The tail terminator protein offers a binder a chemically mixed site: leucines and a valine on a set of strands, among charged side chains and loops with exposed backbone. Covering the greasy parts releases water, but any polar group buried along with them needs a new partner.

Target sequence: MNEITPEPGIDQSAFDRAANAVRRLCGWHIFPFIEETITLDSPGDSLLLLPTKNLVEIINITIDGTTYPLSDFRSSPDGLLVKRHGRFPRGIAMVTVTMKHGYEKPTEILGVINDMARRASESNLTQLNVGGISVGTTNSATPQSSEWRIVDELRLGPLP

Starting binder, a helical minibinder of 88 residues: SSAIRTFIAFIFRQLDDDQFVRFAPRLRDPLQAGTPRGNREIGEILLDAIREGGLEPDPEAVAGAEELIRNPGTSDAYLAQHGRYFGQ

Co-folded model of the target and the binder:
């Protein structure tokens, strides 16, 4: 989860909510640097897209329950995984990958997250104007136009 | 498309580690987008990799990359006719 604390004066809960909103917009974890295990469907070709743009190390790859030597694969920092010979078998939940990925302290996106959290913490008028009807639904989790440049650089392609 | 992903894998298997790390990041966004514009970009990136990667220019690989640039909206079946690297 989050091991990074917010700037002074920003509530940890507001920071965590803003961080999670950015992760949803980007489609992946982003920070902090972690080891995690994920399961992927395979379309049956030689290449898979891992949900990361900062892959540091692959620890383990399992295909249909069988672990394969890492030398059978090649990976890129932005999450392309290539099988050196043949194809991944087609199937749902076919490939399980354990990987170390993410950024340790990504200064630019952390700045965006702190600013989003600060805005959420300072927004008393939203609560007053609607008498609690619009509770927790508004803009604390939405980047401003100038912040979208930074979010877009980290975003995995088109999101649903 | 499966044909494009197969072609990418074939080209990338031939690159050394430094070349792979340099070219692979350029492919993430256009490949995930899956649009004709993205496919054109993929063709251009692969052609750069063929020329720079120390690969002796395989005429069929060059022709495949050029066809993807020329006709980025084409089908997997049509691409397979222009090089075995697009299909099995």
């Amino acid at each position: 989860m989050n091991e990074i604390t917010p700037e002074p004066g920003i509530d940890q809960s507001a920071f965590d909510r803003a961080a999670n909103a950015v992760r949803r917009l980007c489609g992946w974890h982003i920070f902090p640097f972690i080891e995690e295990t994920i399961t992927l469907d395979s379309p049956g070709d030689s290449l898979l897209l891992l949900p990361t743009k900062n892959l540091v190390e692959i620890i383990n790859i399992t295909i249909d329950g069988t672990t394969y030597p890492l030398s059978d694969f090649r990976s890129s920092p932005d999450g392309l995984l290539v099988k050196r010979h043949g194809r991944f078998p087609r199937g749902i939940a076919m490939v399980t990958v354990t990987m170390k990925h993410g950024y340790e302290k990504p200064t630019e996106i952390l700045g965006v997250i702190n600013d989003m959290a600060r805005r959420a913490s300072e927004s008393n008028l939203t609560q007053l104007n609607v008498g609690g009807i619009s509770v927790g639904t508004t803009n604390s989790a939405t980047p401003q136009s100038s912040e979208w440049r930074i979010v877009d650089e980290l975003r995995l392609g088109p999101l649903p | 498309s499966s044909a494009i992903r197969t072609f990418i894998a074939f080209i990338f298997r031939q690159l050394d580690d430094d070349q792979f790390v340099r070219f692979a990041p350029r492919l993430r966004d256009p490949l995930q987008a899956g649009t004709p514009r993205g496919n054109r970009e993929i063709g251009e990136i692969l052609l750069d990799a063929i020329r720079e990667g120390g690969l002796e220019p395989d005429p069929e690989a060059v022709a495949g990359a050029e066809e993807l640039i020329r006709n980025p909206g084409t089908s997997d079946a049509y691409l397979a006719q222009h090089g075995r690297y697009f299909g099995q």

Every structure and binding outcome here comes from computation, not measurement. Each variant is made from the best design so far, called the parent sequence, and compared with it. Residues belong to the binder unless marked as the target's.

## Variant 1

With A9Q and R28L, would you expect a stronger or weaker binder?

Result: Far weaker, by prediction. In the parent sequence, R28 on helix 2 lies against target L49, D78 and L80 and hydrogen-bonds to the backbone of target L50, T52 and D78. A leucine side chain cannot make those bonds. Glutamine may also crowd the spot where A9, on helix 1, grazes target S46 and V82. No reliable bound structure emerges, and either edit could be responsible.

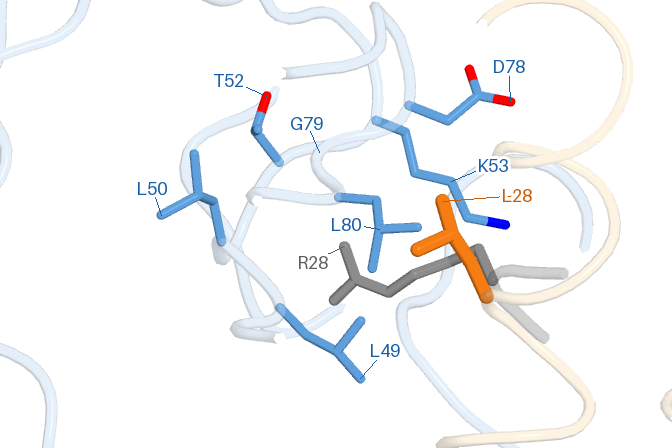
R28L, with the old side chain gray, the new one orange, and target residues including L50, T52 and D78 blue. The close-ups each come from a single predicted structure, whose polar contacts are dashed; the description keeps to bonds found in a majority of the models.

## Variant 2

Would R5Y, A9L and A24E make the binder bind any differently?

Result: Yes, predicted binding is much weaker. The variant has no dependable placement, so the reasons are inferred. Tyrosine cannot keep the salt bridge from R5, on helix 1, to target D45. Leucine adds bulk at position 9, and E24 on helix 2 would bring a negative charge near target D78.

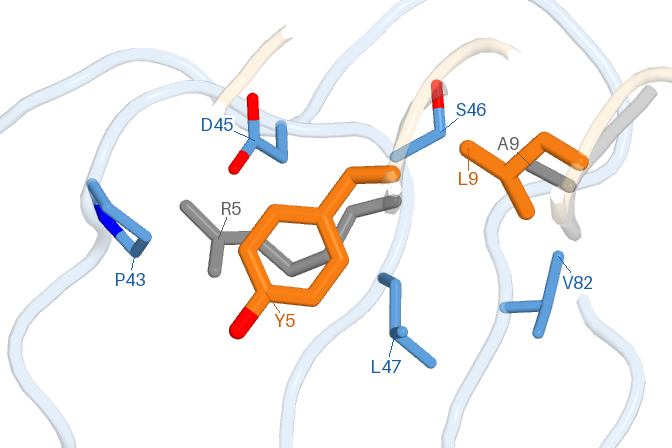
R5Y and A9L beside target D45, S46, L47 and V82.

## Variant 3

Claim: the F20V, Q88E variant and the parent sequence bind about equally. True or false?

Result: True, as computed, and the parent sequence stays. F20 on helix 2 spreads across target R74, S75, S76 and V82, while valine reaches only target R74. A new salt bridge from D17 to target R84 may offset the loss. At the binder's end, Q88E gives up only a faint contact with target R87.

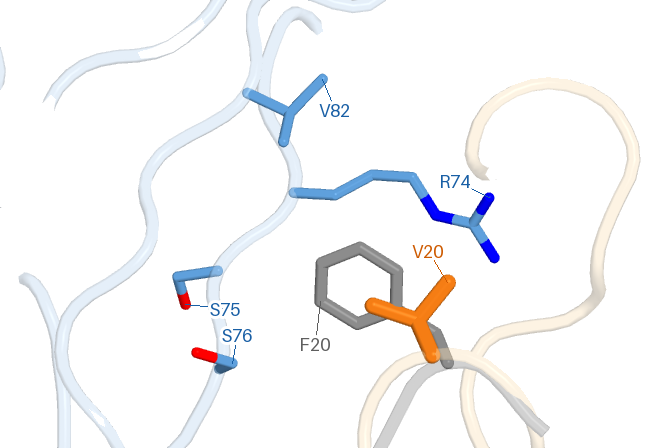
F20V beside target R74, S75, S76 and V82.

## Variant 4

How do L15D and A24I change affinity for the target?

Result: They are predicted to lower it. In the loop after helix 1, D15 gains a salt bridge to target R84, and on helix 2, I24 meets target S76. However, the backbone hydrogen bonds from positions 12 and 15 to target R74 disappear, and F20 leaves target V82. The new contacts apparently do not repay these losses.

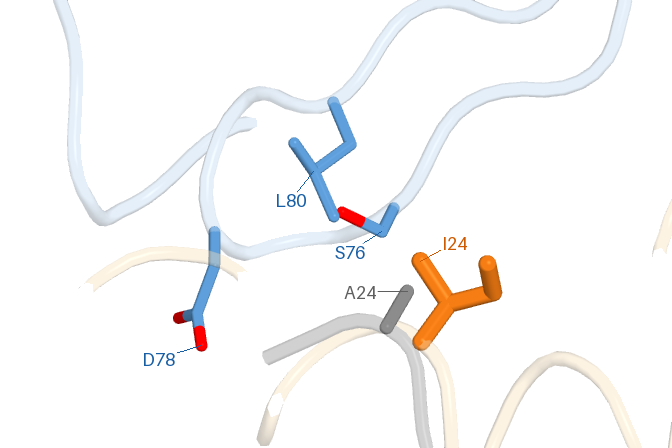
A24I beside target S76, D78 and L80.

## Variant 5

If I8R and F12L are made, is the binder stronger or weaker?

Result: Stronger in the model, and both helix 1 edits carry forward. R8 gives up the contact that I8 makes with target L47, but L12 now rests on that leucine while keeping the backbone bond to target R74. D17 also pairs with target R84, and F20 reaches target L80. Leucine may fit this nonpolar patch better than a rigid ring, though neither edit is tested alone.

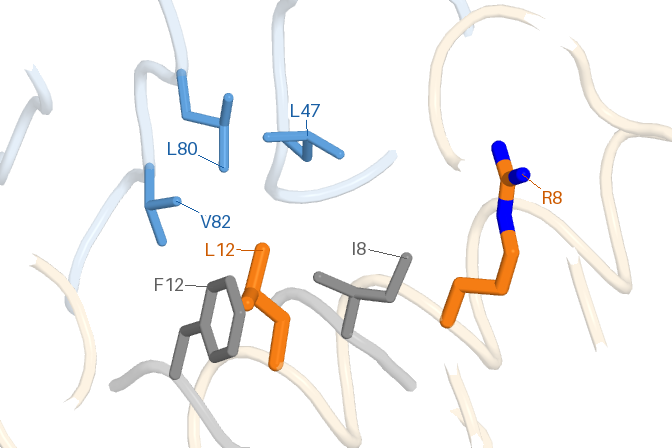
F12L and I8R near target L47, L80 and V82, with the old binder laid onto the new pose.

## Variant 6

Would P25A, G73E and R84D alter how the binder holds the target?

Result: Yes, it is predicted to bind more strongly, and this becomes the parent sequence. A25 on helix 2 touches target D78 less than proline does, and binder positions 73 and 84 have no lasting target contact before or after. Elsewhere, R8 gains a salt bridge to target D45 and R13 engages target H85 and the backbone of target R84, while the recent gains at D17 and F20 lapse. Alanine may steady the helix, but the credit cannot be divided.

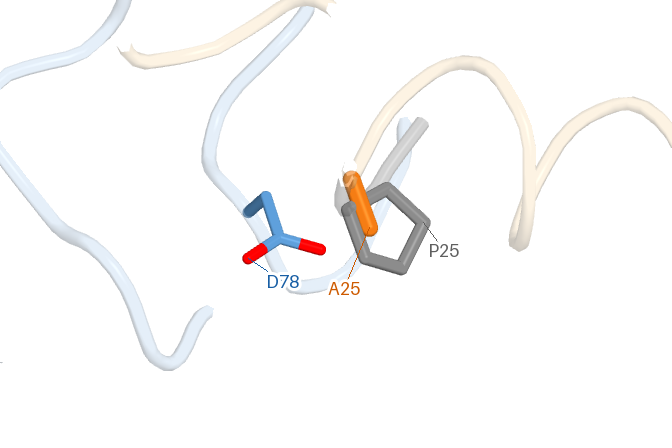
P25A beside target D78.

## Variant 7

True or false: the R5K, F20D variant binds about as well as the parent sequence?

Result: False; modelled binding is far worse, with no convincing complex. Aspartate puts a charge where the F20 ring covers target R74, S75, S76 and V82, and stripping water from that charge is probably costly. R5K stays positive but may also disturb the contact with target D45.

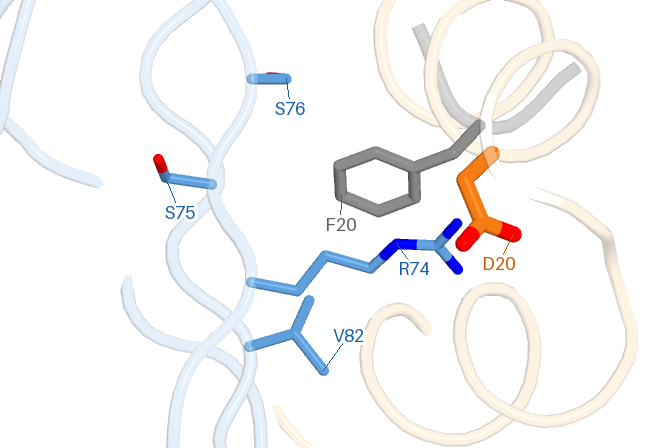
F20D near target R74, S75, S76 and V82, with the variant laid onto the earlier pose.

## Variant 8

What do F20L and L31F do to affinity?

Result: Predicted affinity falls sharply. L31 on helix 2 nestles among target L47, L49 and L80, whereas F31 holds no steady contact, perhaps because the ring does not fit. L20 retains only target R74. The binder shifts, and R13 loses its bonds to the backbone of target K83 and R84. Since variant 3 tolerates a smaller residue at position 20, L31F is the likelier cause.

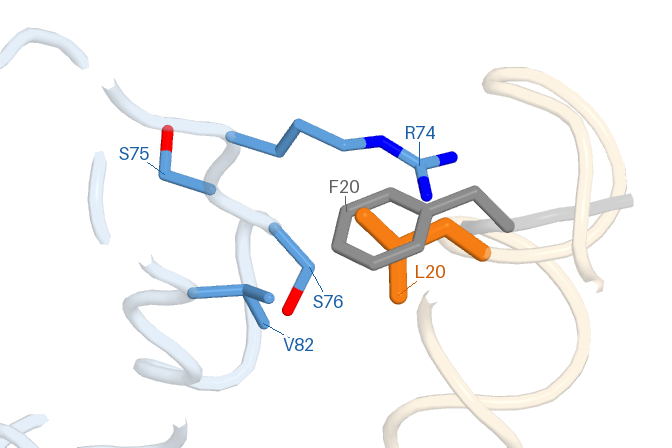
F20L beside target R74, S75, S76 and V82.

## Variant 9

Would you call a binder carrying F20P and V21I stronger or weaker?

Result: Much weaker, according to the prediction, which finds no trustworthy bound arrangement. Proline removes the F20 ring from the target's strands and takes away a backbone NH, possibly distorting helix 2. V21I, where valine leans on target P77, looks milder but is not tested separately.

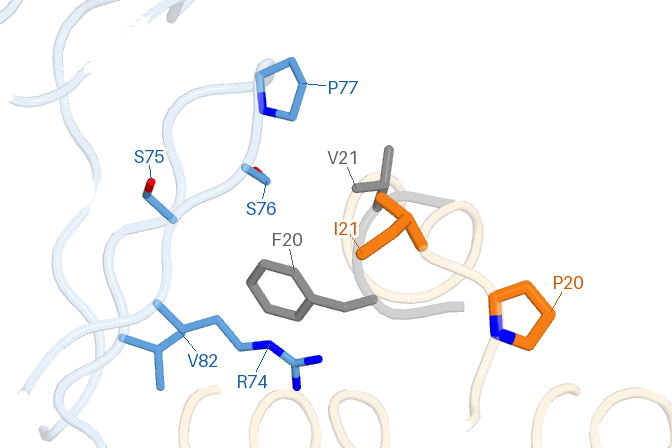
F20P and V21I near target R74, S76, P77 and V82, with the variant laid onto the earlier pose.

## Variant 10

Would D16H, V21K and R28H leave binding any different?

Result: Yes, it is computed to be far weaker, and the binder's placement is uncertain. Histidine is shorter than arginine and mostly neutral, so it probably cannot reproduce the bonds from R28 to the target backbone. The other edits put a charge against target P77 and remove a loop acid near target R74, and both may contribute.

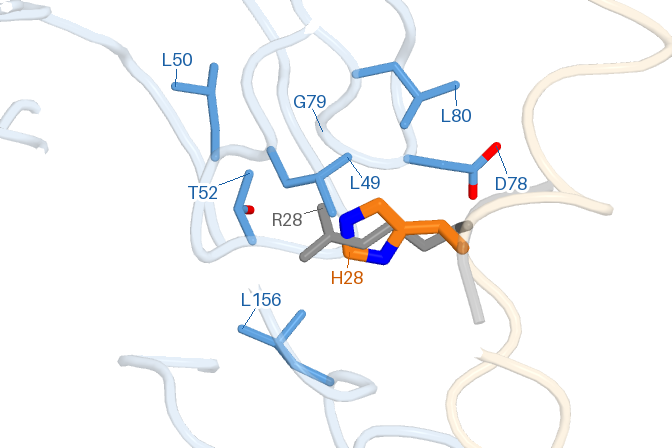
R28H among target L49, L50, T52, D78 and L80.

## Variant 11

Claim: A25V and L31M leave binding about the same. True or false?

Result: False; the variant is predicted to bind far worse. M31 touches target L47, L49 and L80 as leucine does, and V25 sits more closely against target D78 than alanine. These contacts do not explain the drop. Valine's poor fit to helices and methionine's flexibility are possible costs.

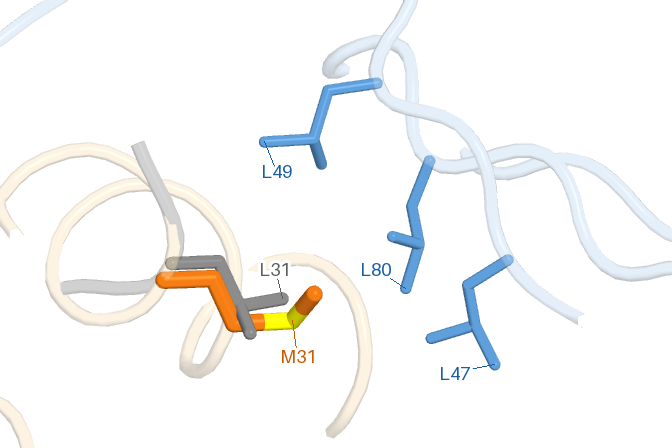
L31M beside target L47, L49 and L80.

## Variant 12

How does affinity respond to D17Y and L31F?

Result: It is expected to drop steeply, and no reliable complex is found. Tyrosine lacks the charge that lets D17, at the start of helix 2, pair with target R74. Phenylalanine again replaces L31 among the target's leucines, so two separate holds may fail together.

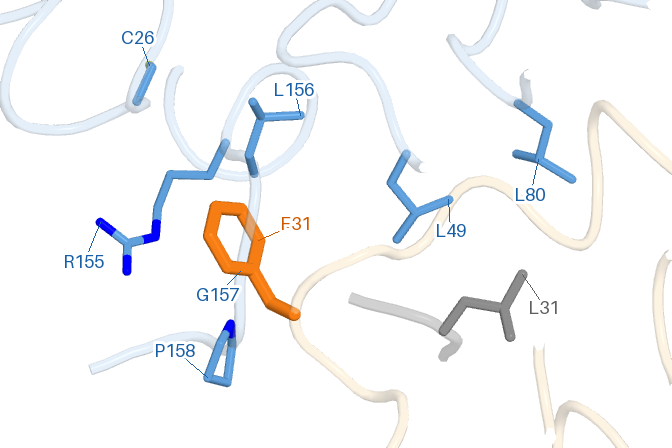
L31F near target L49, L80 and L156, with the variant laid onto the earlier pose.

## Variant 13

Do R8K, R28E and D29E give a stronger or weaker binder?

Result: A far weaker one, as modelled. E28 forms a salt bridge with target K53, but it loses arginine's bonds to the target backbone and sits near the like charge of target D78. E29 drops the bridge that D29 makes to target K53, and K8 drops the one from R8 to target D45. The charge reversal is a plausible main cause, though it is not isolated.

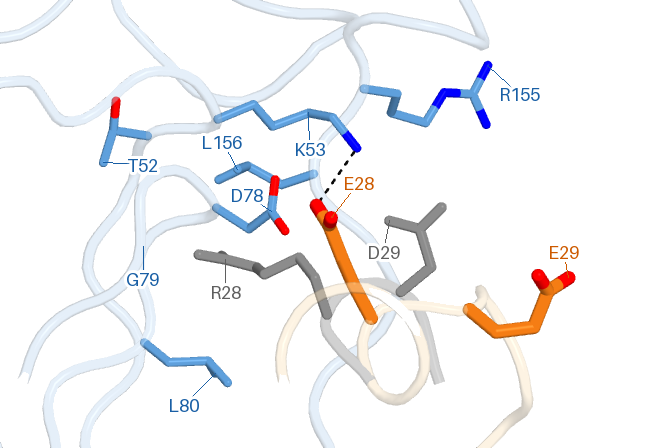
R28E and D29E near target T52, K53, D78 and L80.

## Variant 14

Would the R5K, L15P variant bind any differently from the parent sequence?

Result: Yes, more weakly by prediction. The shorter K5 only brushes target D45, on which R5 rests. P15 keeps its backbone bond to target R74, but the matching bond from L12 gives way to one from Q14, and R28 loses its bond to target T52. Proline may be reshaping the loop.

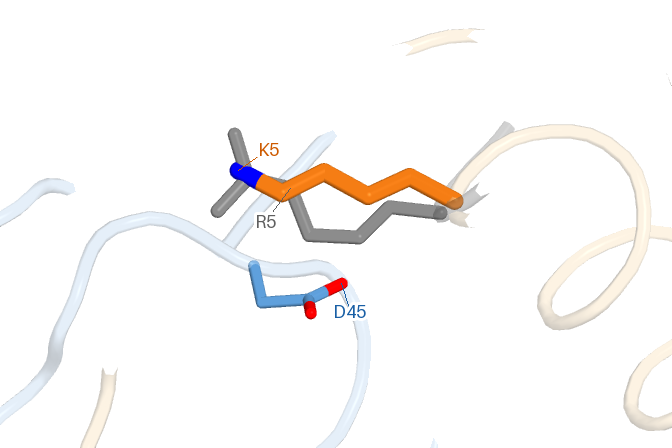
R5K beside target D45.

## Variant 15

True or false: the A24I, A33M variant and the parent sequence bind about equally?

Result: False; computed binding is far worse. A24 already meets target L80, and isoleucine adds target S76, while M33 merely skims target P158 and P160. The binder moves, and R13 loses target H85. Both variants containing A24I fare worse, which suggests that helix 2 needs a small residue here to seat itself.

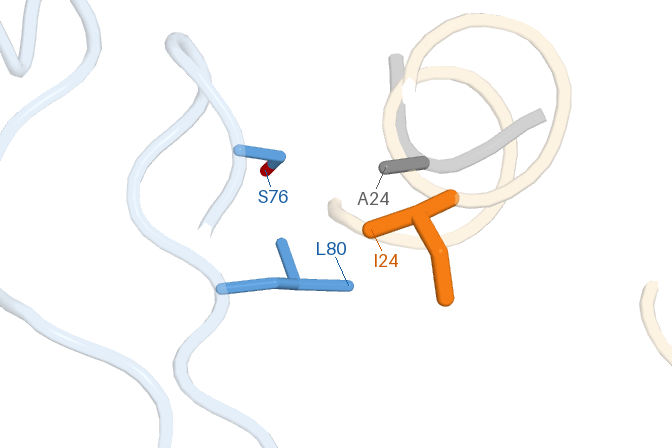
A24I beside target S76 and L80.

## Variant 16

How do D16W, D17Y and D29W change affinity?

Result: They greatly lower predicted affinity, leaving no well-defined complex. In the parent sequence, D17 pairs with target R74, D16 lies near that same arginine, and D29 pairs with target K53. Bulky neutral rings cannot replace those salt bridges and may also obstruct the approach.

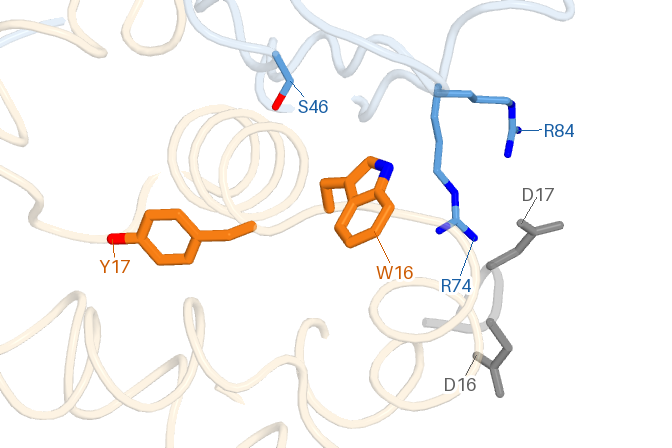
D17Y and D16W near target S46, R74 and R84, with the variant laid onto the earlier pose.

## Variant 17

If R8V and A80Y are made, would you expect a stronger or weaker binder?

Result: Stronger, by prediction, and both edits are kept. V8 gives up the salt bridge to target D45 but stays against target L47. R5 now reaches target L47 and L49, and T6 bonds to the backbone of target S46, so the compact valine may let helix 1 settle more snugly. Position 80, on helix 5, has no steady target contact either way, though an indirect benefit is possible.

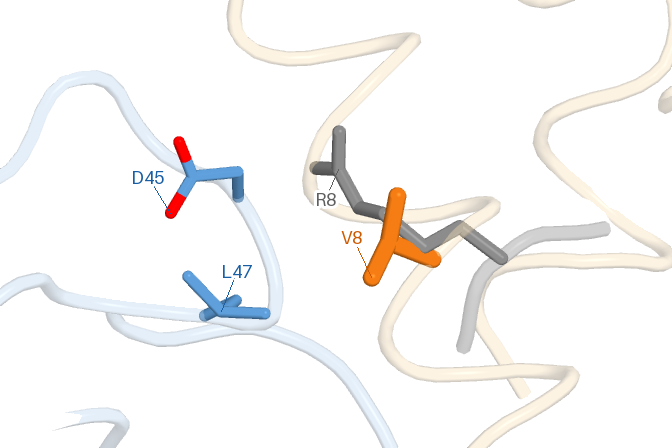
R8V beside target D45 and L47.

## Variant 18

Would L15D, F20V and A25K make any difference to binding?

Result: Yes, modelled binding is weaker. D15 preserves the backbone bond to target R74, and K25 gains side-on contact and a backbone bond with target D78. V20, however, loses target S75, S76 and V82. Variant 3 tolerates that loss, so the cause may lie in the combination or in L15D, which also appears in the lower-ranked variant 4.

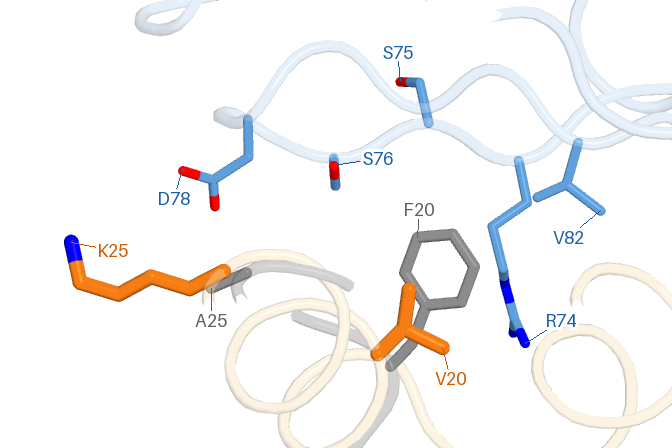
F20V and A25K near target R74, S76, D78 and V82.

## The best design and what the target wants

Variant 17 is the best overall and is predicted to bind far better than the start, with a confidently modelled interface. It carries I8V (by way of arginine), F12L, P25A, G73E, A80Y and R84D.

Final sequence: SSAIRTFVAFILRQLDDDQFVRFAARLRDPLQAGTPRGNREIGEILLDAIREGGLEPDPEAVAGAEELIRNPETSDAYLYQHGDYFGQ

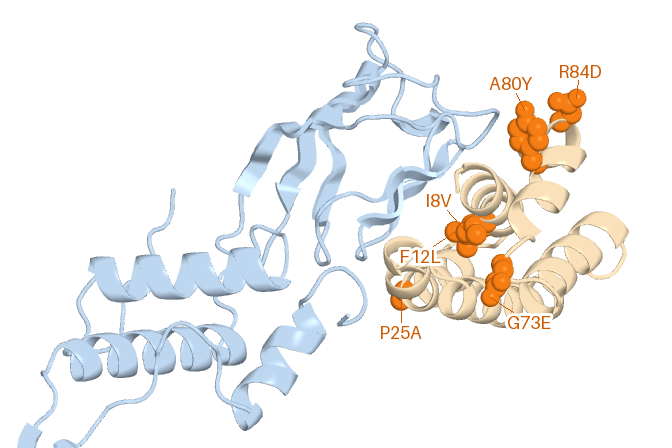
The final complex, with the target pale blue, the binder pale orange, and side chains that differ from the start as orange spheres.

Because every variant combines edits, preferences at single positions remain inferences. The predictions favor aliphatic side chains against the target's leucines: valine at 8 on target L47, and leucine at 31 on target L47, L49 and L80. They also favor leucine at 12 and small alanines at 24 and 25. Phenylalanine at 20 covers the target's strands most fully, although valine can be tolerated.

Around that core, they favor arginines at 13 and 28 to hydrogen-bond to the target backbone, arginine at 5 lying across target D45 and the nearby leucines, and aspartates at 17 and 29 facing target R74 and K53. The binder backbone from 12 to 15 should remain able to bond to target R74.

The predictions weigh against replacing R28 or L31, adding bulk at 9 or 24, placing aspartate or proline at 15 or 20, and trading the salt-bridging acids for aromatic rings.